Researcher: The binder covers a mostly helical surface of the CRP-like cAMP-activated global transcriptional regulator from Actinomycetes, along with neighbouring loops and strands, where hydrophobic and charged side chains mix.

The target sequence is: MDEVLTRSELFHGLPTEVIEPVATRLETVSIPRGDVVFSEGELGDALYIVLSGTVELTRRSPGGGESLLAVLGPSDQFGELAVFDPCPRTETATAVTDIRLACVPHSVLRPWIEAHPELGERLLRVLARRLWRTKTSLPDLFFTDVPGRVARMLLHLADKFGSRVAEGVRIKHDLSLERLSRIVGASHETVQKALADFADRGWIRLEDTSMVILDEKQLRRRQR

The starting binder is: GYFEELKRRSRNMMEKHRELEEAVRRFQEGGDPERDAEELLRANQEFRDAIEEALDWLEEERRR

The two are predicted to dock like this:
Amino acid sequence: MDEVLTRSELFHGLPTEVIEPVATRLETVSIPRGDVVFSEGELGDALYIVLSGTVELTRRSPGGGESLLAVLGPSDQFGELAVFDPCPRTETATAVTDIRLACVPHSVLRPWIEAHPELGERLLRVLARRLWRTKTSLPDLFFTDVPGRVARMLLHLADKFGSRVAEGVRIKHDLSLERLSRIVGASHETVQKALADFADRGWIRLEDTSMVILDEKQLRRRQR
Amino acid sequence: GYFEELKRRSRNMMEKHRELEEAVRRFQEGGDPERDAEELLRANQEFRDAIEEALDWLEEERRR
């Protein structure tokens, strides 16, 4: 049984006898870097679990641009909003790297839930948690400025994709100014100034293809 | 049935989430700041209520 699958929110902690009949029926899908798994507005009827690689979830902003909703890695789930009832996707899922996904269609899930009602509870809790995590935080909206949002984003990326090094945490993830600006919802100039200020303060060090967080405590204080 | 209630609960949570996102968008656009802020707070509470009601229903189902 794939260890990445058993660590996912859907399967975590379930007995092997409940998991195995479904897990053996799941199909894996390989998506090349840069390709779209599904687009916002497209009718969806499946959730996906990341087996390897990195997926971005984005949503088009009515005011222009795109908002980054999440960056997902192995064992993470997405598309669960359509799991109980096929519905239009509320986000676009894009492969940031080559990825492998396990596909869990509604048609597979319905008989499974009917045979094991405790799975319905788990899926509803997964949906609730996902929606809670993707909602805009009112304190962030009212009280957190752009540098605070940049600090929060850096800490999130470090937690998800960071590697411990002697001087702190290195993030090798593709951190282009364009991508960062979309994540925080601010101009390139404003994000650049925030990053430069953090570097000047000694909280981070900017490198060509990566970034090192030198003072995690100060960034946590600043994200407020 | 049980599955139909799961569908109803999921639809409600998704709808309230969508309404909250719309309220956030209007607030960020800066149209009518006071009215938009009031709508944002209401939408946030309705979303929290939808989550809590779904979780409460699950607890009731477990006791049966």

Modeller: This is a 64-residue minibinder that meets the target with two helices. The structures and effects on binding are a prediction model's presumably reasonable guesses, and none is measured. Each mutant is built from and compared with the parent, the best binder so far.

Researcher: What happens with phenylalanine 3 to asparagine, lysine 7 to methionine and tryptophan 57 to tyrosine?

Modeller: Predicted affinity decreases sharply. In the parent's first helix, Phe3 rests against target His106, Arg110 and Ile113, and Lys7 against target Phe84 and Asp85. Its second helix brings Trp57 to target Leu124. The mutant cannot be placed reliably. Lost aromatic surface may be responsible, but no replacement is isolated.

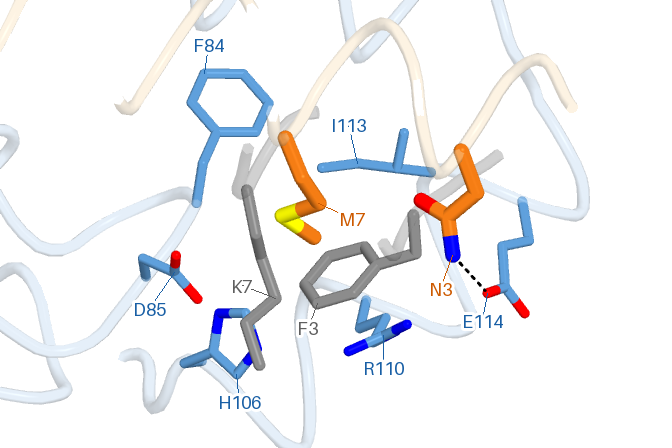
Phenylalanine 3 to asparagine and lysine 7 to methionine, with old side chains gray, new ones orange and target residues, including Phe84 and Arg110, blue. These views use one predicted model apiece and draw its polar contacts as dashes; some don't hold up in repeat predictions, and the text doesn't count them.

Researcher: And arginine 25 to alanine?

Modeller: Predicted affinity is essentially unchanged, and the parent stays. Binder Arg25, late in the first helix, touches target loop residue Pro62, while alanine makes no lasting contact. That interaction appears dispensable.

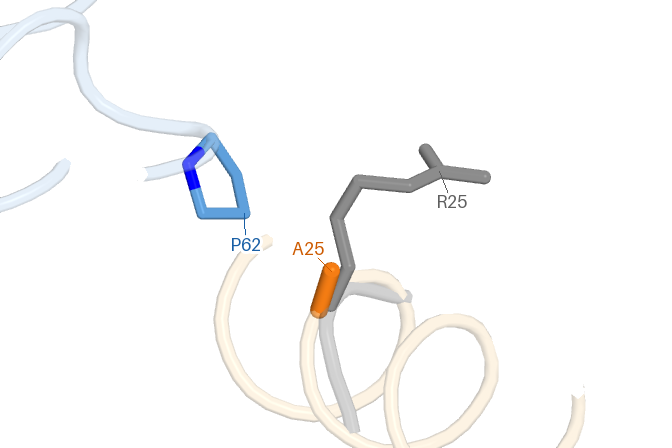
Arginine 25 to alanine near target Pro62, with the old binder overlaid on the new pose.

Researcher: What about methionine 14 to leucine, valine 24 to asparagine, leucine 41 to glutamine and phenylalanine 47 to tyrosine?

Modeller: That is a predicted loss. The parent's Met14 meets target Leu81 and Cys87, its Val24 meets target Thr136 and Leu141, and its Phe47 meets target Leu131, Trp132 and Lys135. Binder Leu41 only grazes the surface. Added polarity may suit these patches poorly, though the mutant's placement is too uncertain to tell.

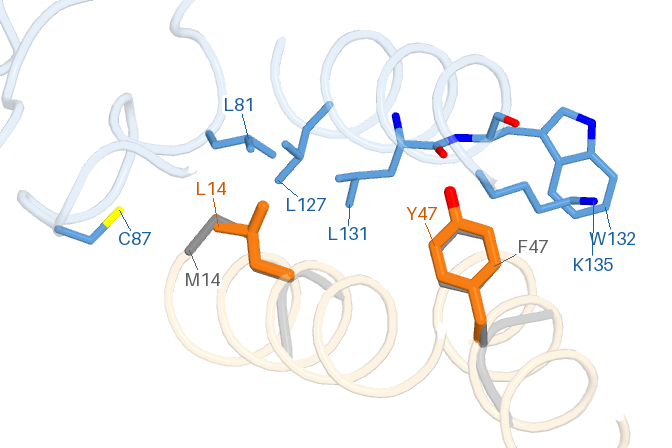
Phenylalanine 47 to tyrosine and methionine 14 to leucine, overlaid on the earlier pose near target Leu81 and Trp132.

Researcher: Suppose we combine leucine 20 to phenylalanine, glutamate 21 to aspartate, leucine 55 to arginine and leucine 58 to phenylalanine.

Modeller: This mutant comes out behind in the prediction. The binder's shorter Asp21 loses the salt bridge to target Arg59, and its positions 55 and 58 both let go of target Arg125. Binder Phe20 adds contact with target Thr136 and Leu138, and Phe58 with target Gly120, apparently without making up the difference.

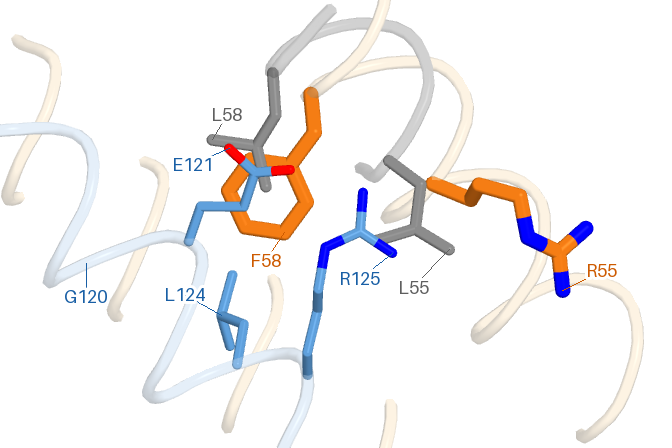
Leucine 58 to phenylalanine and leucine 55 to arginine beside target Gly120, Glu121, Leu124 and Arg125.

Researcher: How does leucine 58 to valine fare?

Modeller: Predicted affinity increases, making this the parent. On the second helix, valine keeps leucine's contacts with target Glu121 and Leu124 but no longer reaches Arg125. Binder Glu59 also sits near the like-charged target Glu121. These changes don't explain the gain.

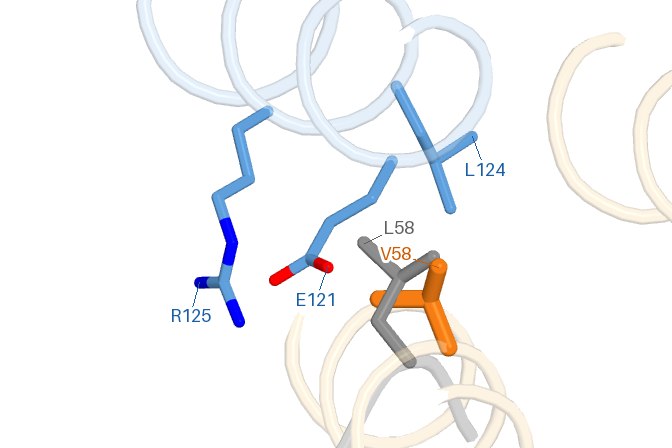
Leucine 58 to valine beside target Glu121, Leu124 and Arg125.

Researcher: What of phenylalanine 27 to tyrosine, leucine 55 to tyrosine and valine 58 to leucine?

Modeller: Together they are expected to hurt. Binder Tyr27 keeps target Phe142 but loses Leu141, binder position 55 trades target Arg125 for Ala128, and the restored leucine regains Arg125. Binder Tyr2 also loses its hydrogen bond to the target's Glu121 backbone. The individual effects cannot be separated.

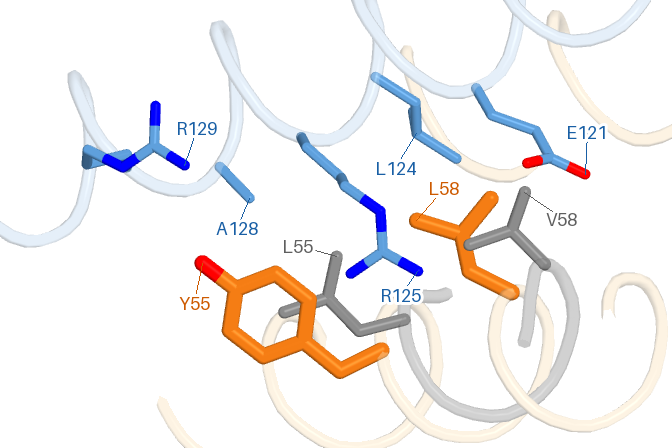
Valine 58 to leucine and leucine 55 to tyrosine near target Leu124, Arg125 and Ala128.

Researcher: And tyrosine 2 to leucine?

Modeller: It is expected to be a weaker binder. At the start of the first helix, tyrosine hydrogen-bonds to the backbone of target Pro117 and Glu121. Leucine still touches Pro117 but has no hydroxyl for those bonds, a plausible reason for the loss. Farther away, binder His17 loses its hydrogen bond to target Thr134.

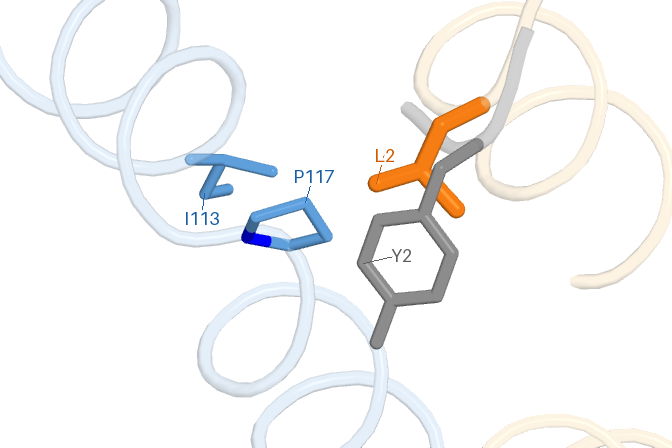
Tyrosine 2 to leucine near target Ile113 and Pro117, with the old binder overlaid on the new pose.

Researcher: What does leucine 55 to arginine do alone?

Modeller: It brings a large predicted loss. The second-helix leucine lies against target Arg125, so arginine would put like charges together. Repulsion is only an inference, since no dependable complex emerges. The earlier mutant containing this replacement did keep a defined placement, so context probably matters.

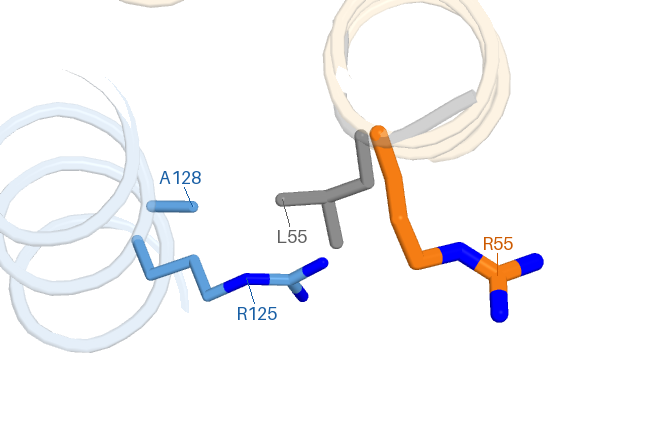
Leucine 55 to arginine, overlaid on the earlier pose near target Arg125 and Ala128.

Researcher: Take phenylalanine 3 to glutamine, leucine 6 to isoleucine, leucine 20 to phenylalanine and glutamine 28 to lysine.

Modeller: That mutant comes out far behind in the prediction. Along the parent's first helix, Phe3 and Leu6 share target Phe84, while Leu20 meets target Lys135 and Gln28 meets target Leu141. Disturbed packing around Phe84 is one possible cause, but the new contacts are unresolved.

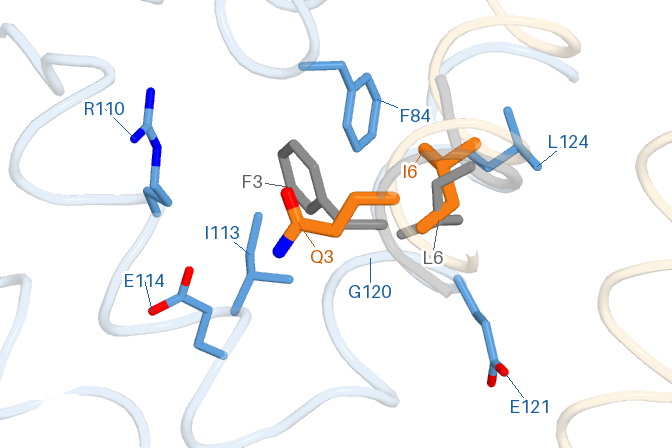
Leucine 6 to isoleucine and phenylalanine 3 to glutamine near target Phe84, Ile113 and Leu124.

Researcher: What about tyrosine 2 to glutamate, leucine 41 to alanine, phenylalanine 47 to glutamine and glutamate 59 to tyrosine?

Modeller: Predicted affinity decreases greatly. The replacements remove the hydroxyl that bonds to the target backbone, the ring against target Leu131 and Trp132, and the charge paired with target Arg125. Binder Leu41 only brushes target Leu138. Without a trustworthy arrangement, the damage cannot be apportioned.

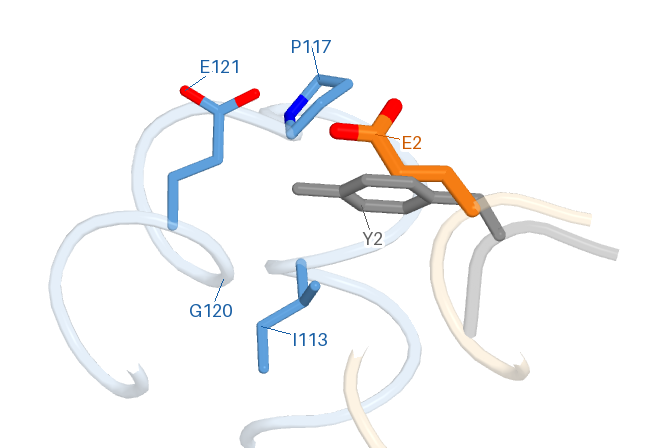
Tyrosine 2 to glutamate near target Pro117 and Glu121.

Researcher: And tyrosine 2 to threonine, leucine 20 to glutamate, phenylalanine 47 to methionine and valine 58 to asparagine?

Modeller: The combination is expected to hurt. Binder Thr2 disengages, Met47 misses target Trp132, and Asn58 misses target Leu124. Binder Glu59 also loses its salt bridge. The new glutamate and asparagine hydrogen-bond to the backbone of target Thr136 and Glu121, respectively, which seems insufficient compensation.

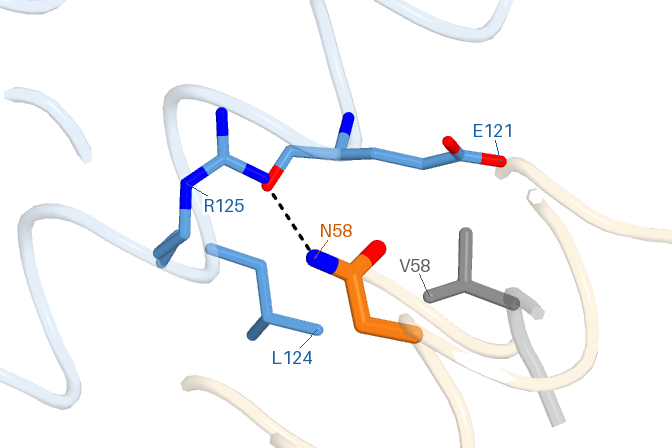
Valine 58 to asparagine beside target Glu121, Leu124 and Arg125.

Researcher: How does phenylalanine 3 to tryptophan fare?

Modeller: Predicted affinity decreases. Tryptophan retains target His106, Arg110 and Ile113 but loses Phe84, and binder Tyr2 drops its bond to the target's Glu121 backbone. The larger ring probably fits less well, so being aromatic does not seem to be enough.

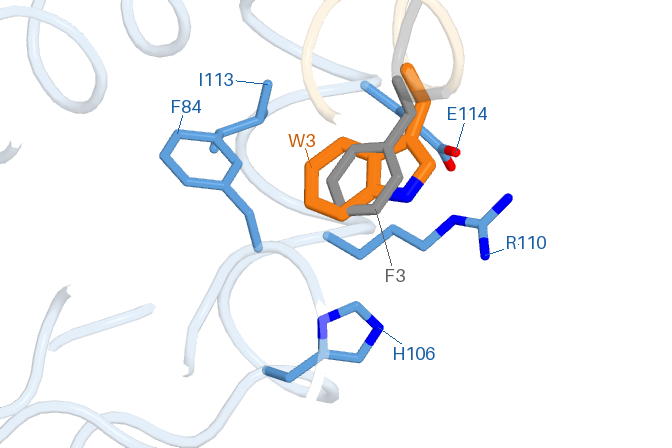
Phenylalanine 3 to tryptophan among target Phe84, His106, Arg110 and Ile113.

Researcher: What follows from phenylalanine 3 to glutamine, leucine 40 to isoleucine and isoleucine 51 to tryptophan?

Modeller: This is expected to be a much weaker binder. The ring beside target Phe84 is removed again. On the parent's second helix, Leu40 contacts target Leu138 and Phe142, and Ile51 contacts target Ala128, where tryptophan might be too bulky. No convincing placement is available to check that idea.

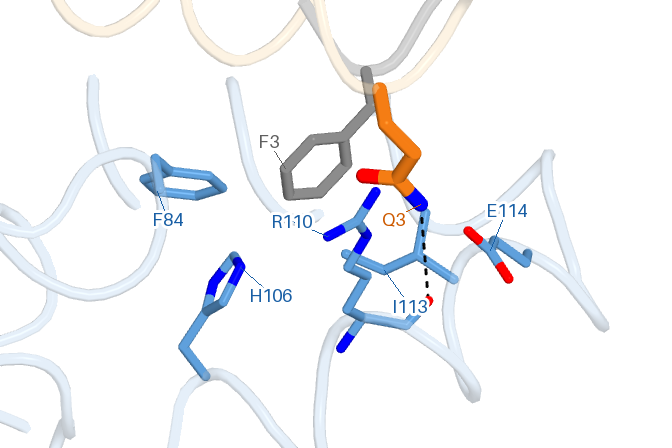
Phenylalanine 3 to glutamine near target Phe84, His106 and Ile113.

Researcher: Consider arginine 11 to tyrosine, glutamine 28 to methionine and valine 58 to aspartate.

Modeller: The predicted loss is large. The parent's Arg11 forms a salt bridge with target Asp85, which tyrosine cannot, and its Gln28 touches target Leu141. Binder Asp58 would bring negative charge beside target Glu121 and hydrophobic Leu124. Either charge change could contribute, but the mutant's position is uncertain.

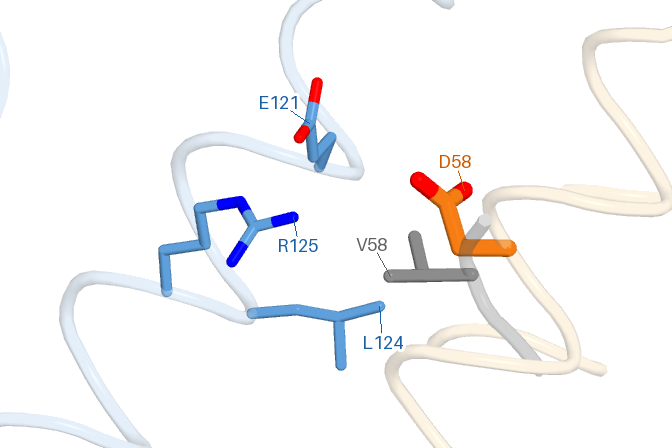
Valine 58 to aspartate beside target Glu121, Leu124 and Arg125.

Researcher: What does leucine 6 to isoleucine do alone?

Modeller: Predicted affinity decreases steeply. Leucine spans target Phe84, Gly120 and Leu124, whereas isoleucine misses Leu124. Binder Tyr2 also loses its bond to target Glu121, and binder His17 its contact with target Lys135. Isoleucine is the same size but branches nearer the backbone, suggesting that this site is selective for shape.

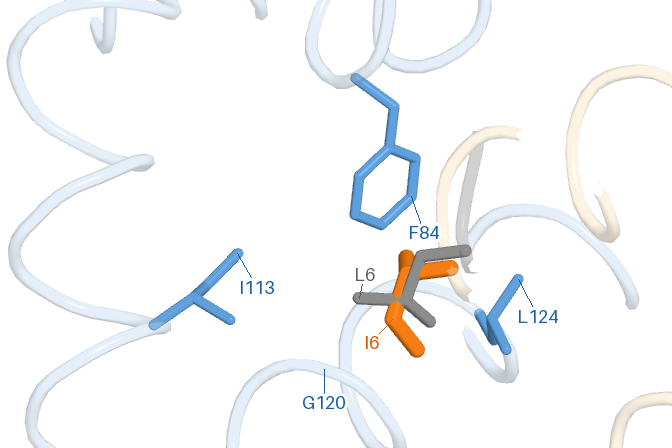
Leucine 6 to isoleucine among target Phe84, Gly120 and Leu124.

Researcher: And asparagine 44 to arginine?

Modeller: It comes out behind in the prediction. The second-helix asparagine rests on target Leu138, while arginine finds no stable partner and the binder shifts. Some contacts appear, including binder Met13 with target Leu131, and others vanish, including binder Val24 with target Leu141. The long, charged side chain may be hard to accommodate.

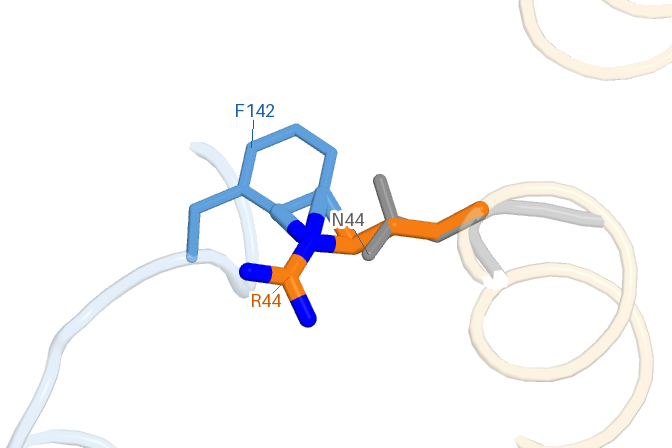
Asparagine 44 to arginine with target Phe142, the old binder overlaid on the new pose.

Researcher: What about phenylalanine 3 to tyrosine, leucine 20 to histidine and phenylalanine 27 to tyrosine?

Modeller: That is a predicted gain, and this mutant becomes the parent. Binder Tyr3 keeps a ring against target Phe84, Arg110 and Ile113, adding hydrogen bonds to target His106 and the Phe84 backbone. Binder His20 reaches target Thr136 as well as Lys135, and binder Tyr27 retains target Leu141 and Phe142. Binder His17 gains a bond to the target's Leu131 backbone. The hydroxyl at position 3 is an appealing explanation, but it is not tested alone.

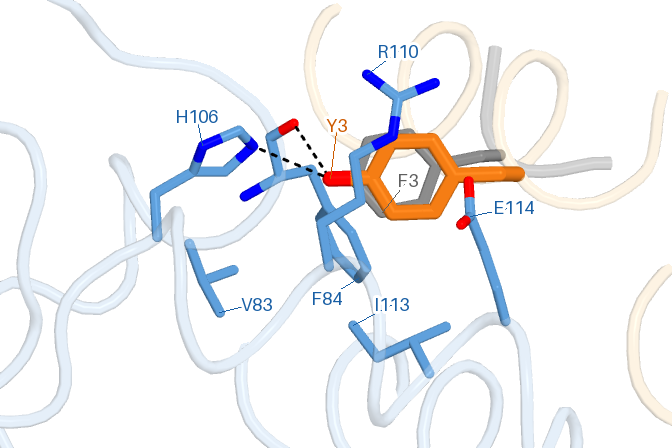
Phenylalanine 3 to tyrosine among target Phe84, His106, Arg110 and Ile113.

Researcher: And methionine 14 to lysine, valine 24 to alanine, glutamate 29 to alanine and valine 58 to leucine?

Modeller: Together they are expected to help, and all are kept. Like methionine, binder Lys14 lies against target Leu81. It gives up target Leu131 but bonds to the Leu81 backbone and pairs with target Asp85, as binder Lys7 loses that salt bridge. Binder Ala24 keeps target Thr136 but loses Leu141, binder position 29 stays out of contact, and binder Leu58 regains target Arg125. Lysine's hydrocarbon stem and charged tip may suit this loop, though the credit belongs to the set.

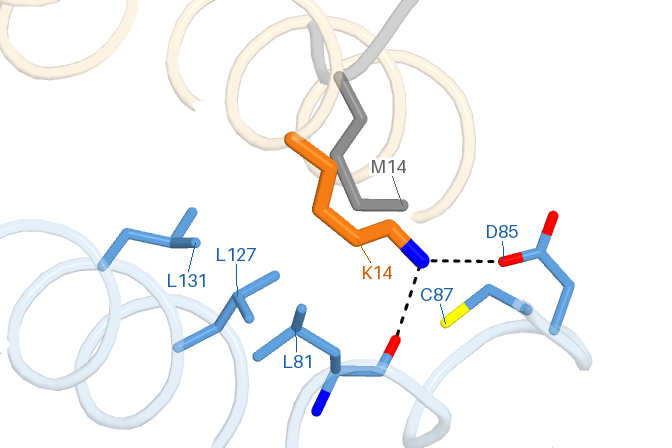
Methionine 14 to lysine near target Leu81, Asp85 and Leu131.

Researcher: Which design is best overall?

Modeller: That mutant, which comes out far ahead of the start in the prediction. It carries Tyr3, Lys14, His20, Ala24, Tyr27 and Ala29, with position 58 back at leucine.

Its sequence is: GYYEELKRRSRNMKEKHREHEEAARRYQAGGDPERDAEELLRANQEFRDAIEEALDWLEEERRR

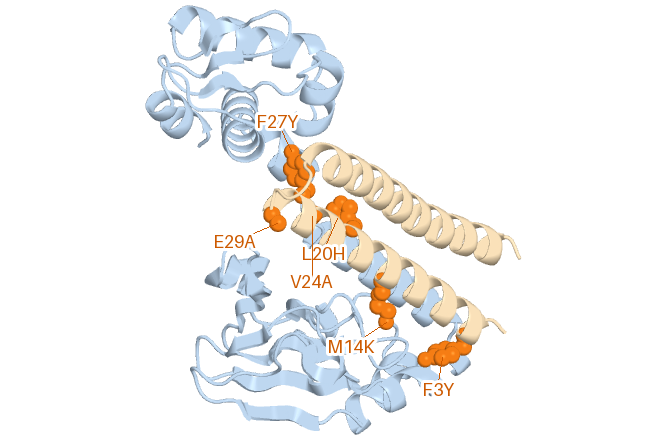
The whole final complex, with the target pale blue, the binder pale orange and side chains that differ from the start as orange spheres.

Researcher: What does this target want from a binder?

Modeller: The predictions favor a close fit at the start of the binder's first helix: tyrosine at 2 to bond to the target backbone, phenylalanine or tyrosine at 3 beside target Phe84, and leucine at 6 to reach target Leu124. On the second helix, they favor leucine at 55 against target Arg125, valine or leucine at 58 depending on the other replacements, and asparagine over arginine at 44.

Evidence from combinations is less certain. It supports binder Arg11 and Lys14 facing target Asp85, Glu21 facing target Arg59, His20 beside target Lys135 and Thr136, and Phe47 against target Leu131 and Trp132. Binder position 25 tolerates alanine.

The predictions argue against leucine at binder position 2, tryptophan at 3, isoleucine at 6 and arginine at 55. More tentatively, they disfavor asparagine or glutamine at 3, and asparagine or aspartate at 58. New polar bonds seem most useful when the hydrophobic packing beside them survives.